# A nanobody against methylated-DNA–protein-cysteine methyltransferase

An arginine stands out from a helix rich in alanine and glycine on the target, methylated-DNA–protein-cysteine methyltransferase. Its long, charged side chain contrasts with the low, nonpolar surface around it. Every structure and effect described here is a computed prediction, and no binding has been measured.

Target sequence: MDGAGFQGRVAAAVAAIPPGTVSTYGEVAVEAGFTTGASRAVGNVLQRVEGLPWWRVVTASGRLVPGLEERHAQLLRAEGVALSAGRVGLPGARRPASSARPPAGEHR

Starting nanobody sequence: EVQLVESGGGQVETGGSLRLSCQASGSVSSIRVIAWFRQRPGKEREFVATIRAADGSTTYGSSVKGRFTISRDNAKSTVYLQMNSLKPEDTAVYYCYALRRGSGSWGQGTQVTVSS

Modelled complex:
Amino acid sequence: MDGAGFQGRVAAAVAAIPPGTVSTYGEVAVEAGFTTGASRAVGNVLQRVEGLPWWRVVTASGRLVPGLEERHAQLLRAEGVALSAGRVGLPGARRPASSARPPAGEHR
Amino acid sequence: EVQLVESGGGQVETGGSLRLSCQASGSVSSIRVIAWFRQRPGKEREFVATIRAADGSTTYGSSVKGRFTISRDNAKSTVYLQMNSLKPEDTAVYYCYALRRGSGSWGQGTQVTVSS
């Protein structure tokens, strides 16, 4: 795999994440034209290309970088991103319990 | 395919300003992001600024935020980088980059030299 081509695509995808928003490693990989297996390679680019907004990238479950959670959270809060239980809430998260079938037919 | 041509580089004194241009041609409607990167002597490439095609939202690297402004003229398929309050540390080759779904294109680069 050509590292220079991959690095440019990932770097541009990450760099374009607006302040106050986040993307997942998988979303960045897809934007860069790769599959699920490229999430580690996204992390490598974040370490190599200077100045990228790495704090705007989280896991699919909204988890922050292990070992850096407090700094990561501070950067996100400074941009107005809300955290709940140390995680960022993401679209497509598990549906609320209200999406489950009701246990009794008479209740609405 | 997309081709990018940068222009506007040159020599300027500390505190001065320059405006770089990145003109895109080819499949320009496929571009999702235009980005500026720079490579300072002996350093890895550094993110400078982006603009998204879909909504025009912009992002900046911390070393240039507040001094550089990225903007776009869709009618001319051109993205600009206005560089103000230039410092010797801004001396670099500046590259325009176009991200498309699954691919990307670099421009040839334009030299910016900031003298003290």

Numbering is sequential along each chain, not by an antibody scheme. All mutations are in the binder, and each variant is made from and compared with the incumbent, the best design so far.

## CDR2 and CDR3 along the alanine-rich helix

The first variant changes R to V at position 52, where the CDR2 arginine lies against target A16 and P18. According to the prediction, it binds about as well as the starting design, which remains the incumbent. V52 keeps only A16, suggesting that the P18 contact contributes little.

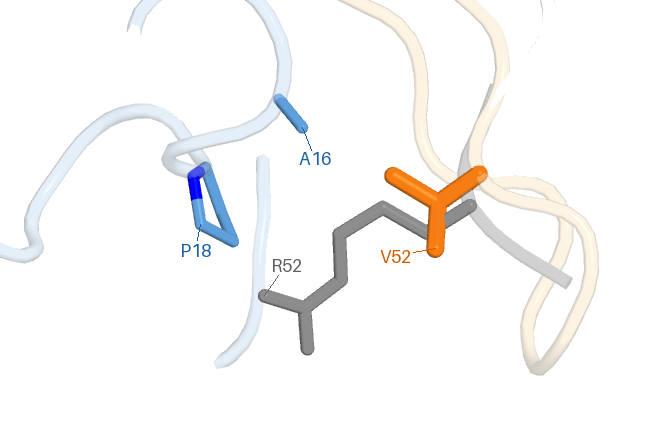
R to V at position 52 beside target A16 and P18, with the old side chain gray, the new one orange and target residues blue. Each close-up shows one of several predicted models, with close polar atoms joined by dashes; the text counts only contacts that most of the models share.

Next come T to Y at position 58 and Y to D at position 97. T58 grazes target P19, while Y97 in CDR3 covers target G8, R9 and A12 and hydrogen-bonds to the R9 backbone. The variant performs worse in the model and has no reliable placement. Trading a ring for a charge on this largely nonpolar patch may be costly, although neither mutation is isolated.

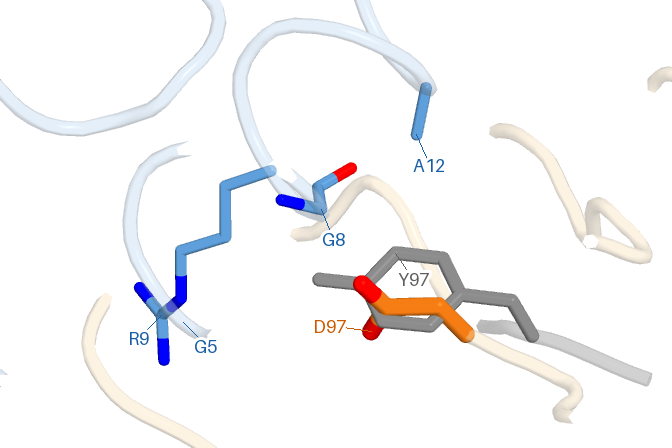
Y to D at position 97, with target G5, G8, R9 and A12.

Consider T to W at position 50, where the CDR2 threonine contacts target A15 and A16 and hydrogen-bonds to the A15 backbone. Predicted binding worsens, and the docking becomes uncertain. Tryptophan is probably too bulky so close to the helix.

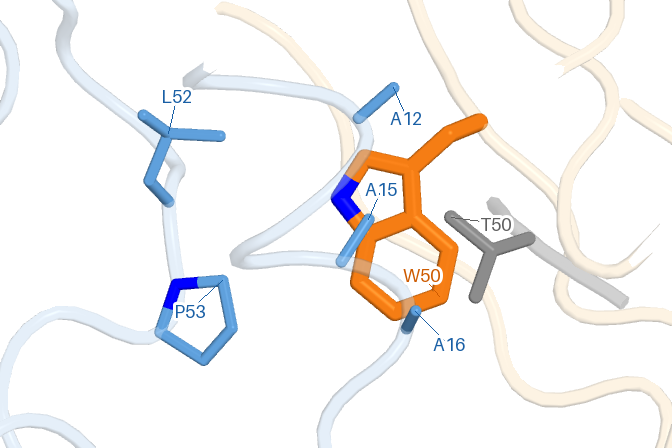
T to W at position 50, with target A15, A16, L52 and P53.

Another variant combines S to I at position 57, Y to W at position 97 and G to L at position 102. Y97 rests on the helix, S57 skims target P18, and G102 skims target R9 and E31 to G33. Once these mutations are made, the binder is expected to grip more loosely. No dependable pose emerges; added bulk is a possible cause.

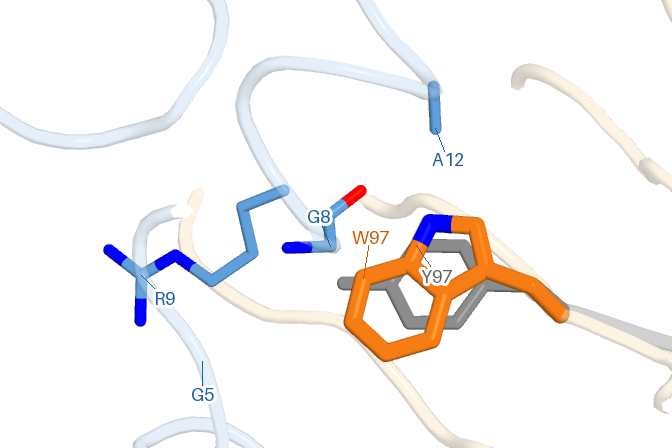
Y to W at position 97, with target G5, G8, R9 and A12.

T to K at position 50 and Y to M at position 97 replace residues seated on the helix, while G to Y at position 104 replaces one barely reaching target R9. Computed binding falls sharply. The complex is poorly defined, leaving the individual effects unresolved.

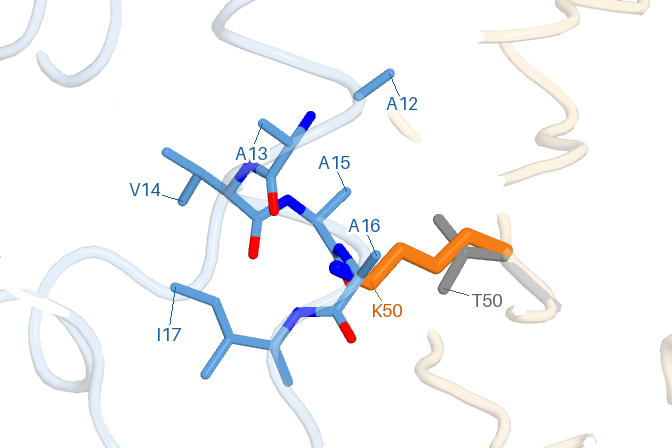
T to K at position 50, laid onto the earlier design's pose, with target A12 to I17.

Y to F at position 97 removes only the hydroxyl that bonds to the target R9 backbone. With this mutation, the binder is predicted to bind far more avidly, and the variant becomes the incumbent. F97 still covers target G8, R9 and A12. Binder G102 gains a backbone hydrogen bond to R9, while T50 loses its bond to A15. A purely nonpolar ring may settle better here, without the cost of stripping water from a hydroxyl.

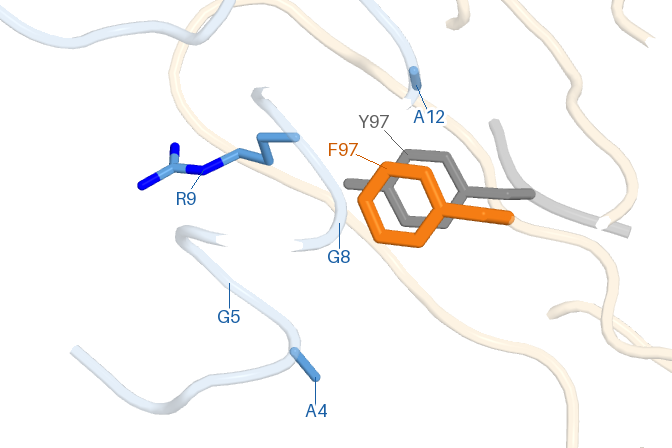
Y to F at position 97, with target A4, G5, G8, R9 and A12.

## CDR1 and the center of the site

R to K at position 32 alters the CDR1 residue salt-bridged to target E31, and F to Y at position 97 restores the hydroxyl to the ring on the helix. The prediction is for far weaker binding. K32 retains the bridge, but Y97 loses target G8, and binder T50 and T59 lose A16. The hydroxyl is the likelier cause, given the preceding result.

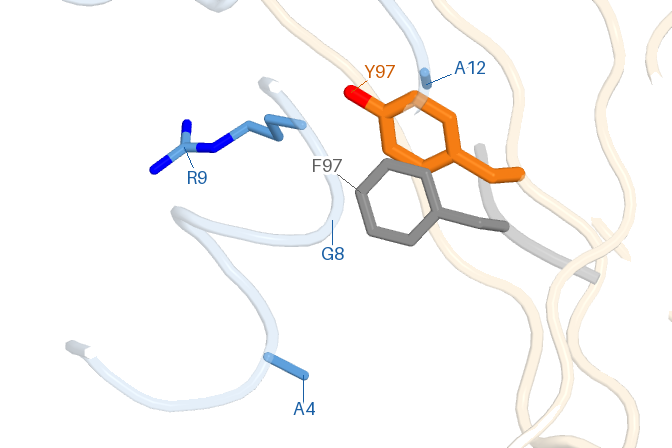
F to Y at position 97, with target A4, G8, R9 and A12.

The next mutations are R to Y at position 32, R to G at position 52 and L to D at position 99. R32 pairs with target E31, R52 contacts A16 and bonds to its backbone, and L99 covers R9, A12 and A13. The modelled variant performs far worse. Y32 offers E31 a hydrogen bond instead of a salt bridge, G52 makes no lasting contact, and D99 keeps only A12. These losses plausibly add up.

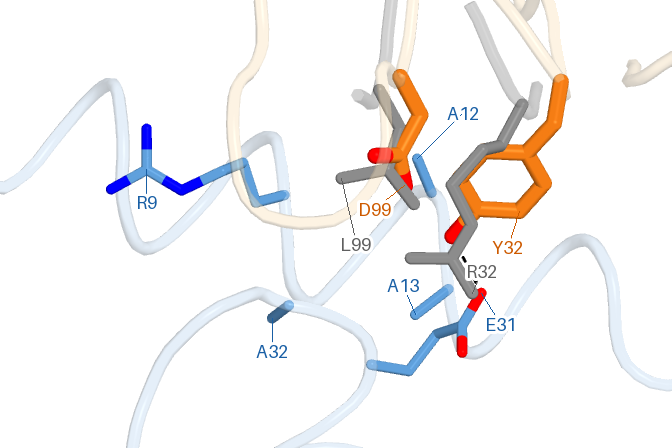
L to D at position 99 and R to Y at position 32, with target R9, A12, A13 and E31.

Take T to Y at position 50, where threonine still touches target A15 and A16. This greatly worsens predicted binding and leaves no trustworthy pose. Like tryptophan, tyrosine probably does not fit.

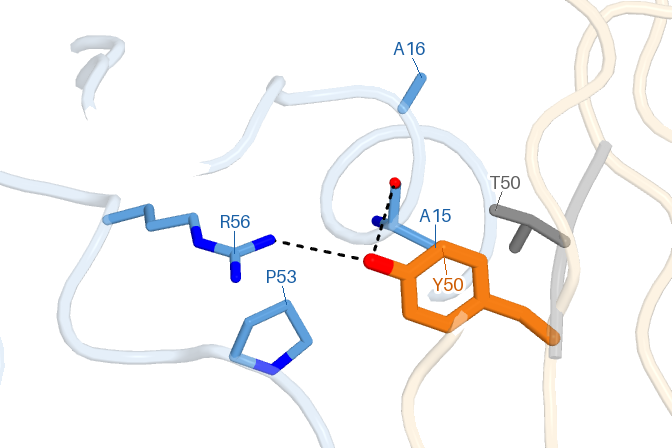
T to Y at position 50, with target A15, A16, P53 and R56.

L to I at position 99 reshapes the side chain over target R9, A12 and A13, and G to W at position 102 enlarges the residue whose backbone bonds to R9. The expected grip is much looser, with no clear docking. Either isoleucine's branching near the backbone or tryptophan's bulk could be responsible.

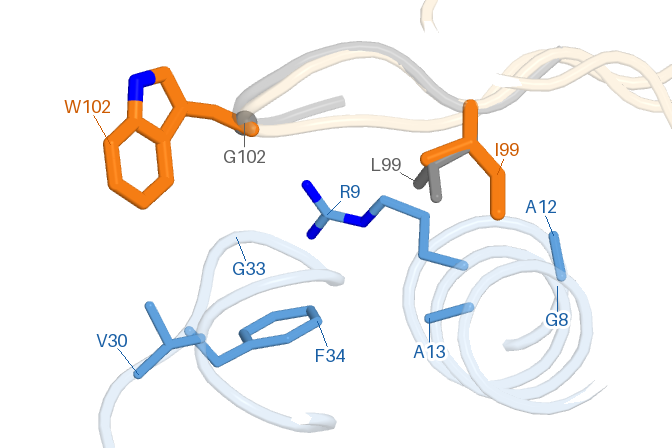
L to I at position 99 and G to W at position 102, laid onto the earlier design's pose, with target R9, A12, A13 and G33.

A further variant carries R to T at position 32, L to R at position 99 and S to K at position 103. The old residues respectively pair with target E31, cover the helix and brush R9. Predicted binding is far down, and the placement is uncertain. Removing the bridge and adding positive charge near target R9 may both hurt.

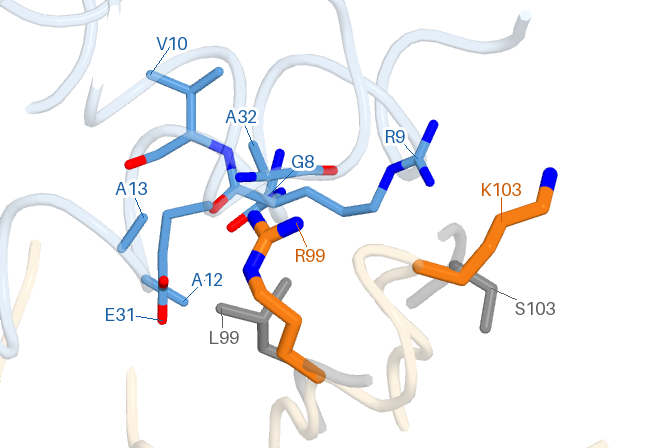
L to R at position 99 and S to K at position 103, laid onto the earlier design's pose, with target R9, A12, A13 and E31.

T to M at position 50, against target A15 and A16, accompanies S to W at position 103, at the fringe of R9. With these, the binder is expected to bind much less avidly. M50 keeps both alanines and W103 remains peripheral, but binder V33 and T59 lose A16. The longer methionine may hold its neighbors off the helix, though its effect is not isolated.

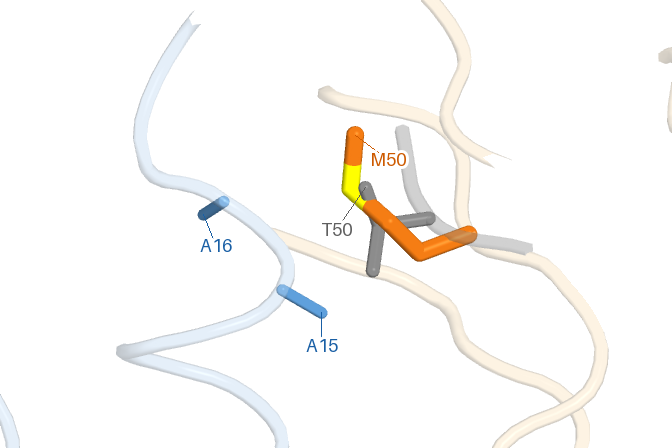
T to M at position 50, with target A15 and A16.

## CDR3 and the polar rim

G to P at position 104 replaces a glycine that only skims target R9. According to the model, the variant binds far worse. P104 now rests on R9, but framework residues F37, R45 and E46 lose contacts with target V49 and E50. A stiffer CDR3 may tilt the binder, so that a local gain costs contacts elsewhere.

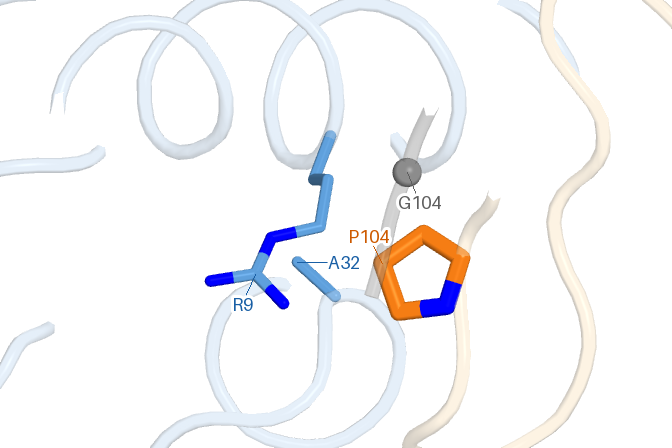
G to P at position 104, with target R9 and A32.

F to Y at position 97 recurs with G to R at position 102 and S to A at position 103. F97 covers target G8, R9 and A12, G102 bonds to R9, and S103 brushes it. Predicted performance is far worse. These contacts persist, but binder F37 loses target V49, and R52 and T59 lose interactions with A16. Tyrosine is again a suspect, although local contacts do not explain the drop.

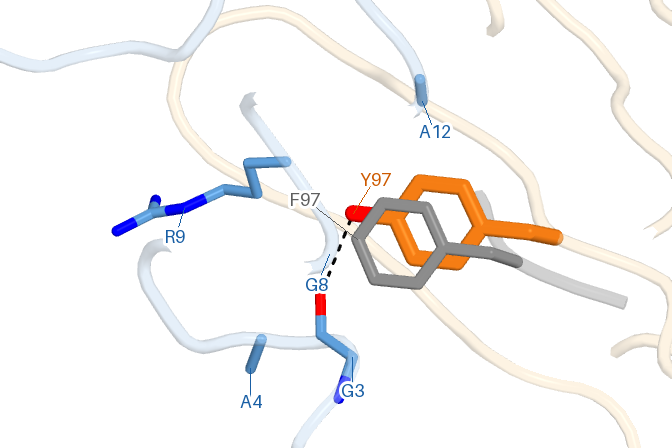
F to Y at position 97, with target G3, A4, G8, R9 and A12.

Now consider R to K at position 32, the partner of target E31, with G to R at position 102, whose backbone bonds to target R9. Predicted binding improves, and this variant becomes the incumbent. K32 keeps the salt bridge and adds a hydrogen bond to the E31 backbone, which may explain the gain; R102 preserves the bond to R9. Neither can be credited alone, but their success together further implicates Y97 in the earlier variants containing them.

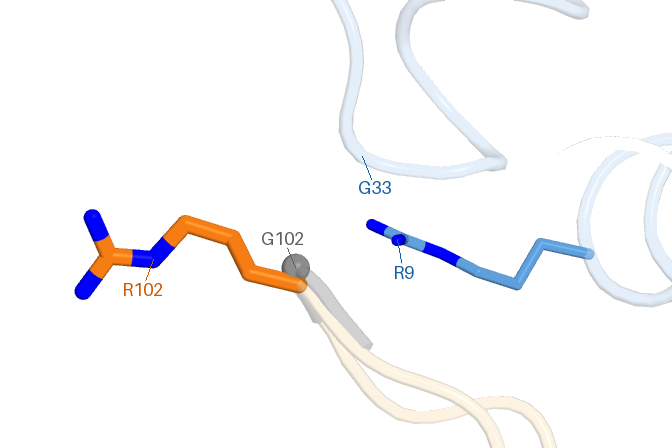
G to R at position 102, with target R9 and G33.

F to V at position 97 removes the ring spanning target G8, R9 and A12. Once it is gone, the modelled grip is far looser. V97 reaches only G8, and binder L99 also loses A12. Valine appears too short to cover this flat patch.

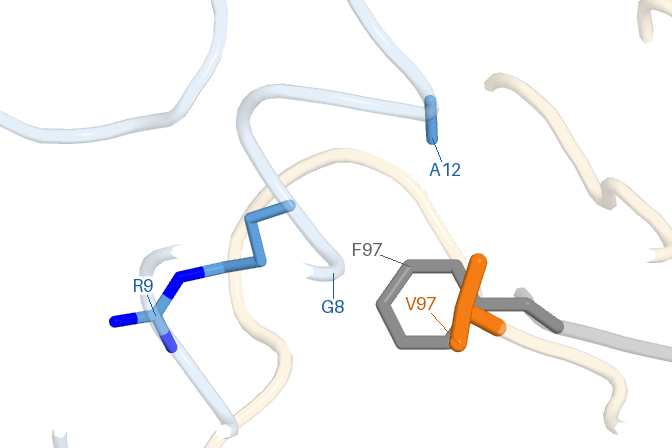
F to V at position 97, with target G8, R9 and A12.

F to Y at position 97 and L to F at position 99 change both side chains over target R9 and A12. Computed binding drops steeply. Y97 keeps only A12, F99 trades R9 for E31, and the framework loses contacts with target V49 and E50. The binder appears to shift, possibly through the hydroxyl, the extra ring or both.

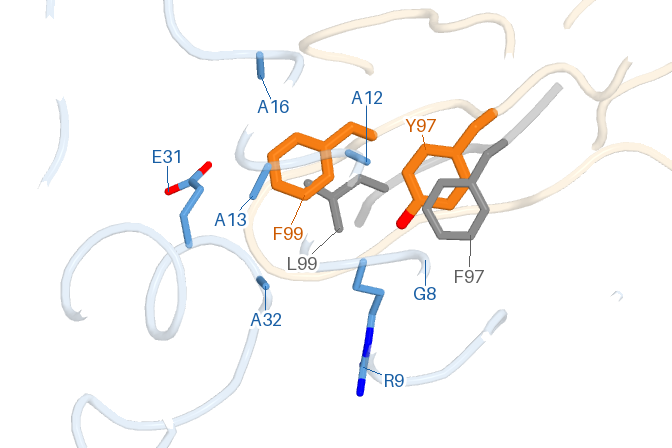
L to F at position 99 and F to Y at position 97, with target G8, R9, A12, A13 and E31.

T to D at position 59 comes with R to E at both positions 100 and 102. T59 touches target A16 and bonds to the A15 backbone, R100 has no stable contact, and R102 bonds through its backbone to R9. With these mutations, the binder is predicted to bind more avidly, and all are retained. D59 forms a salt bridge with target R56, E100 stays clear, and E102 keeps the backbone bond. The new bridge or reduced repulsion near target R9 could account for the gain.

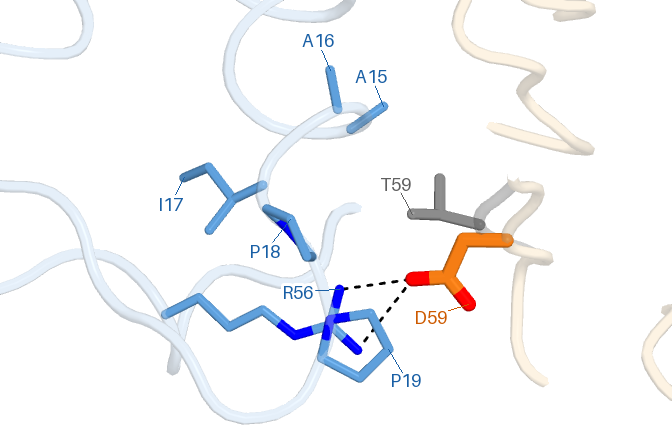
T to D at position 59, with target A15, A16, P19 and R56.

## The assembled interface

The best design carries K32, D59, F97, E100 and E102. Its interface is modelled with confidence, and its predicted binding is far better than that of the start.

Final sequence: EVQLVESGGGQVETGGSLRLSCQASGSVSSIKVIAWFRQRPGKEREFVATIRAADGSTDYGSSVKGRFTISRDNAKSTVYLQMNSLKPEDTAVYYCFALERESGSWGQGTQVTVSS

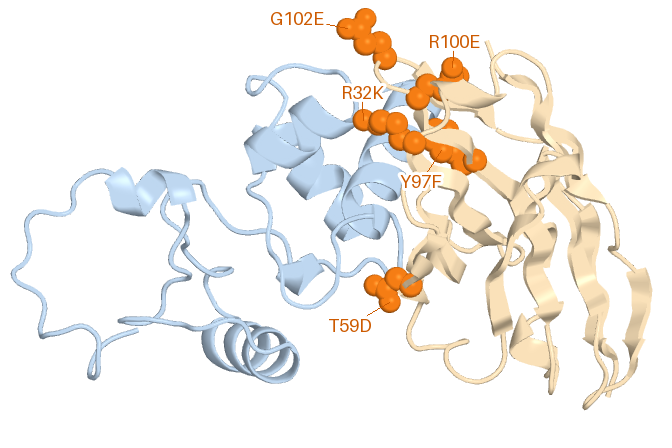
The final complex, with the target pale blue, the binder pale orange and side chains that differ from the start as orange spheres.

The predictions favor nonpolar cover for the target helix. Phenylalanine at binder position 97, over target G8, R9 and A12, is the best-supported choice. Leucine stays beside it at 99, although its replacements appear only in combinations. Position 50 favors the compact threonine against target A15, whereas 52 tolerates valine. Framework F37, R45 and F47 hold the target loop from V49 to L52.

At the rim, the predictions favor a positive residue at 32 for target E31 and, tentatively, an acidic one at 59 for target R56. Position 102 bonds to target R9 through its backbone and accepts either charge. They disfavor a hydroxyl or a short side chain at 97, bulk at 50 and proline at 104.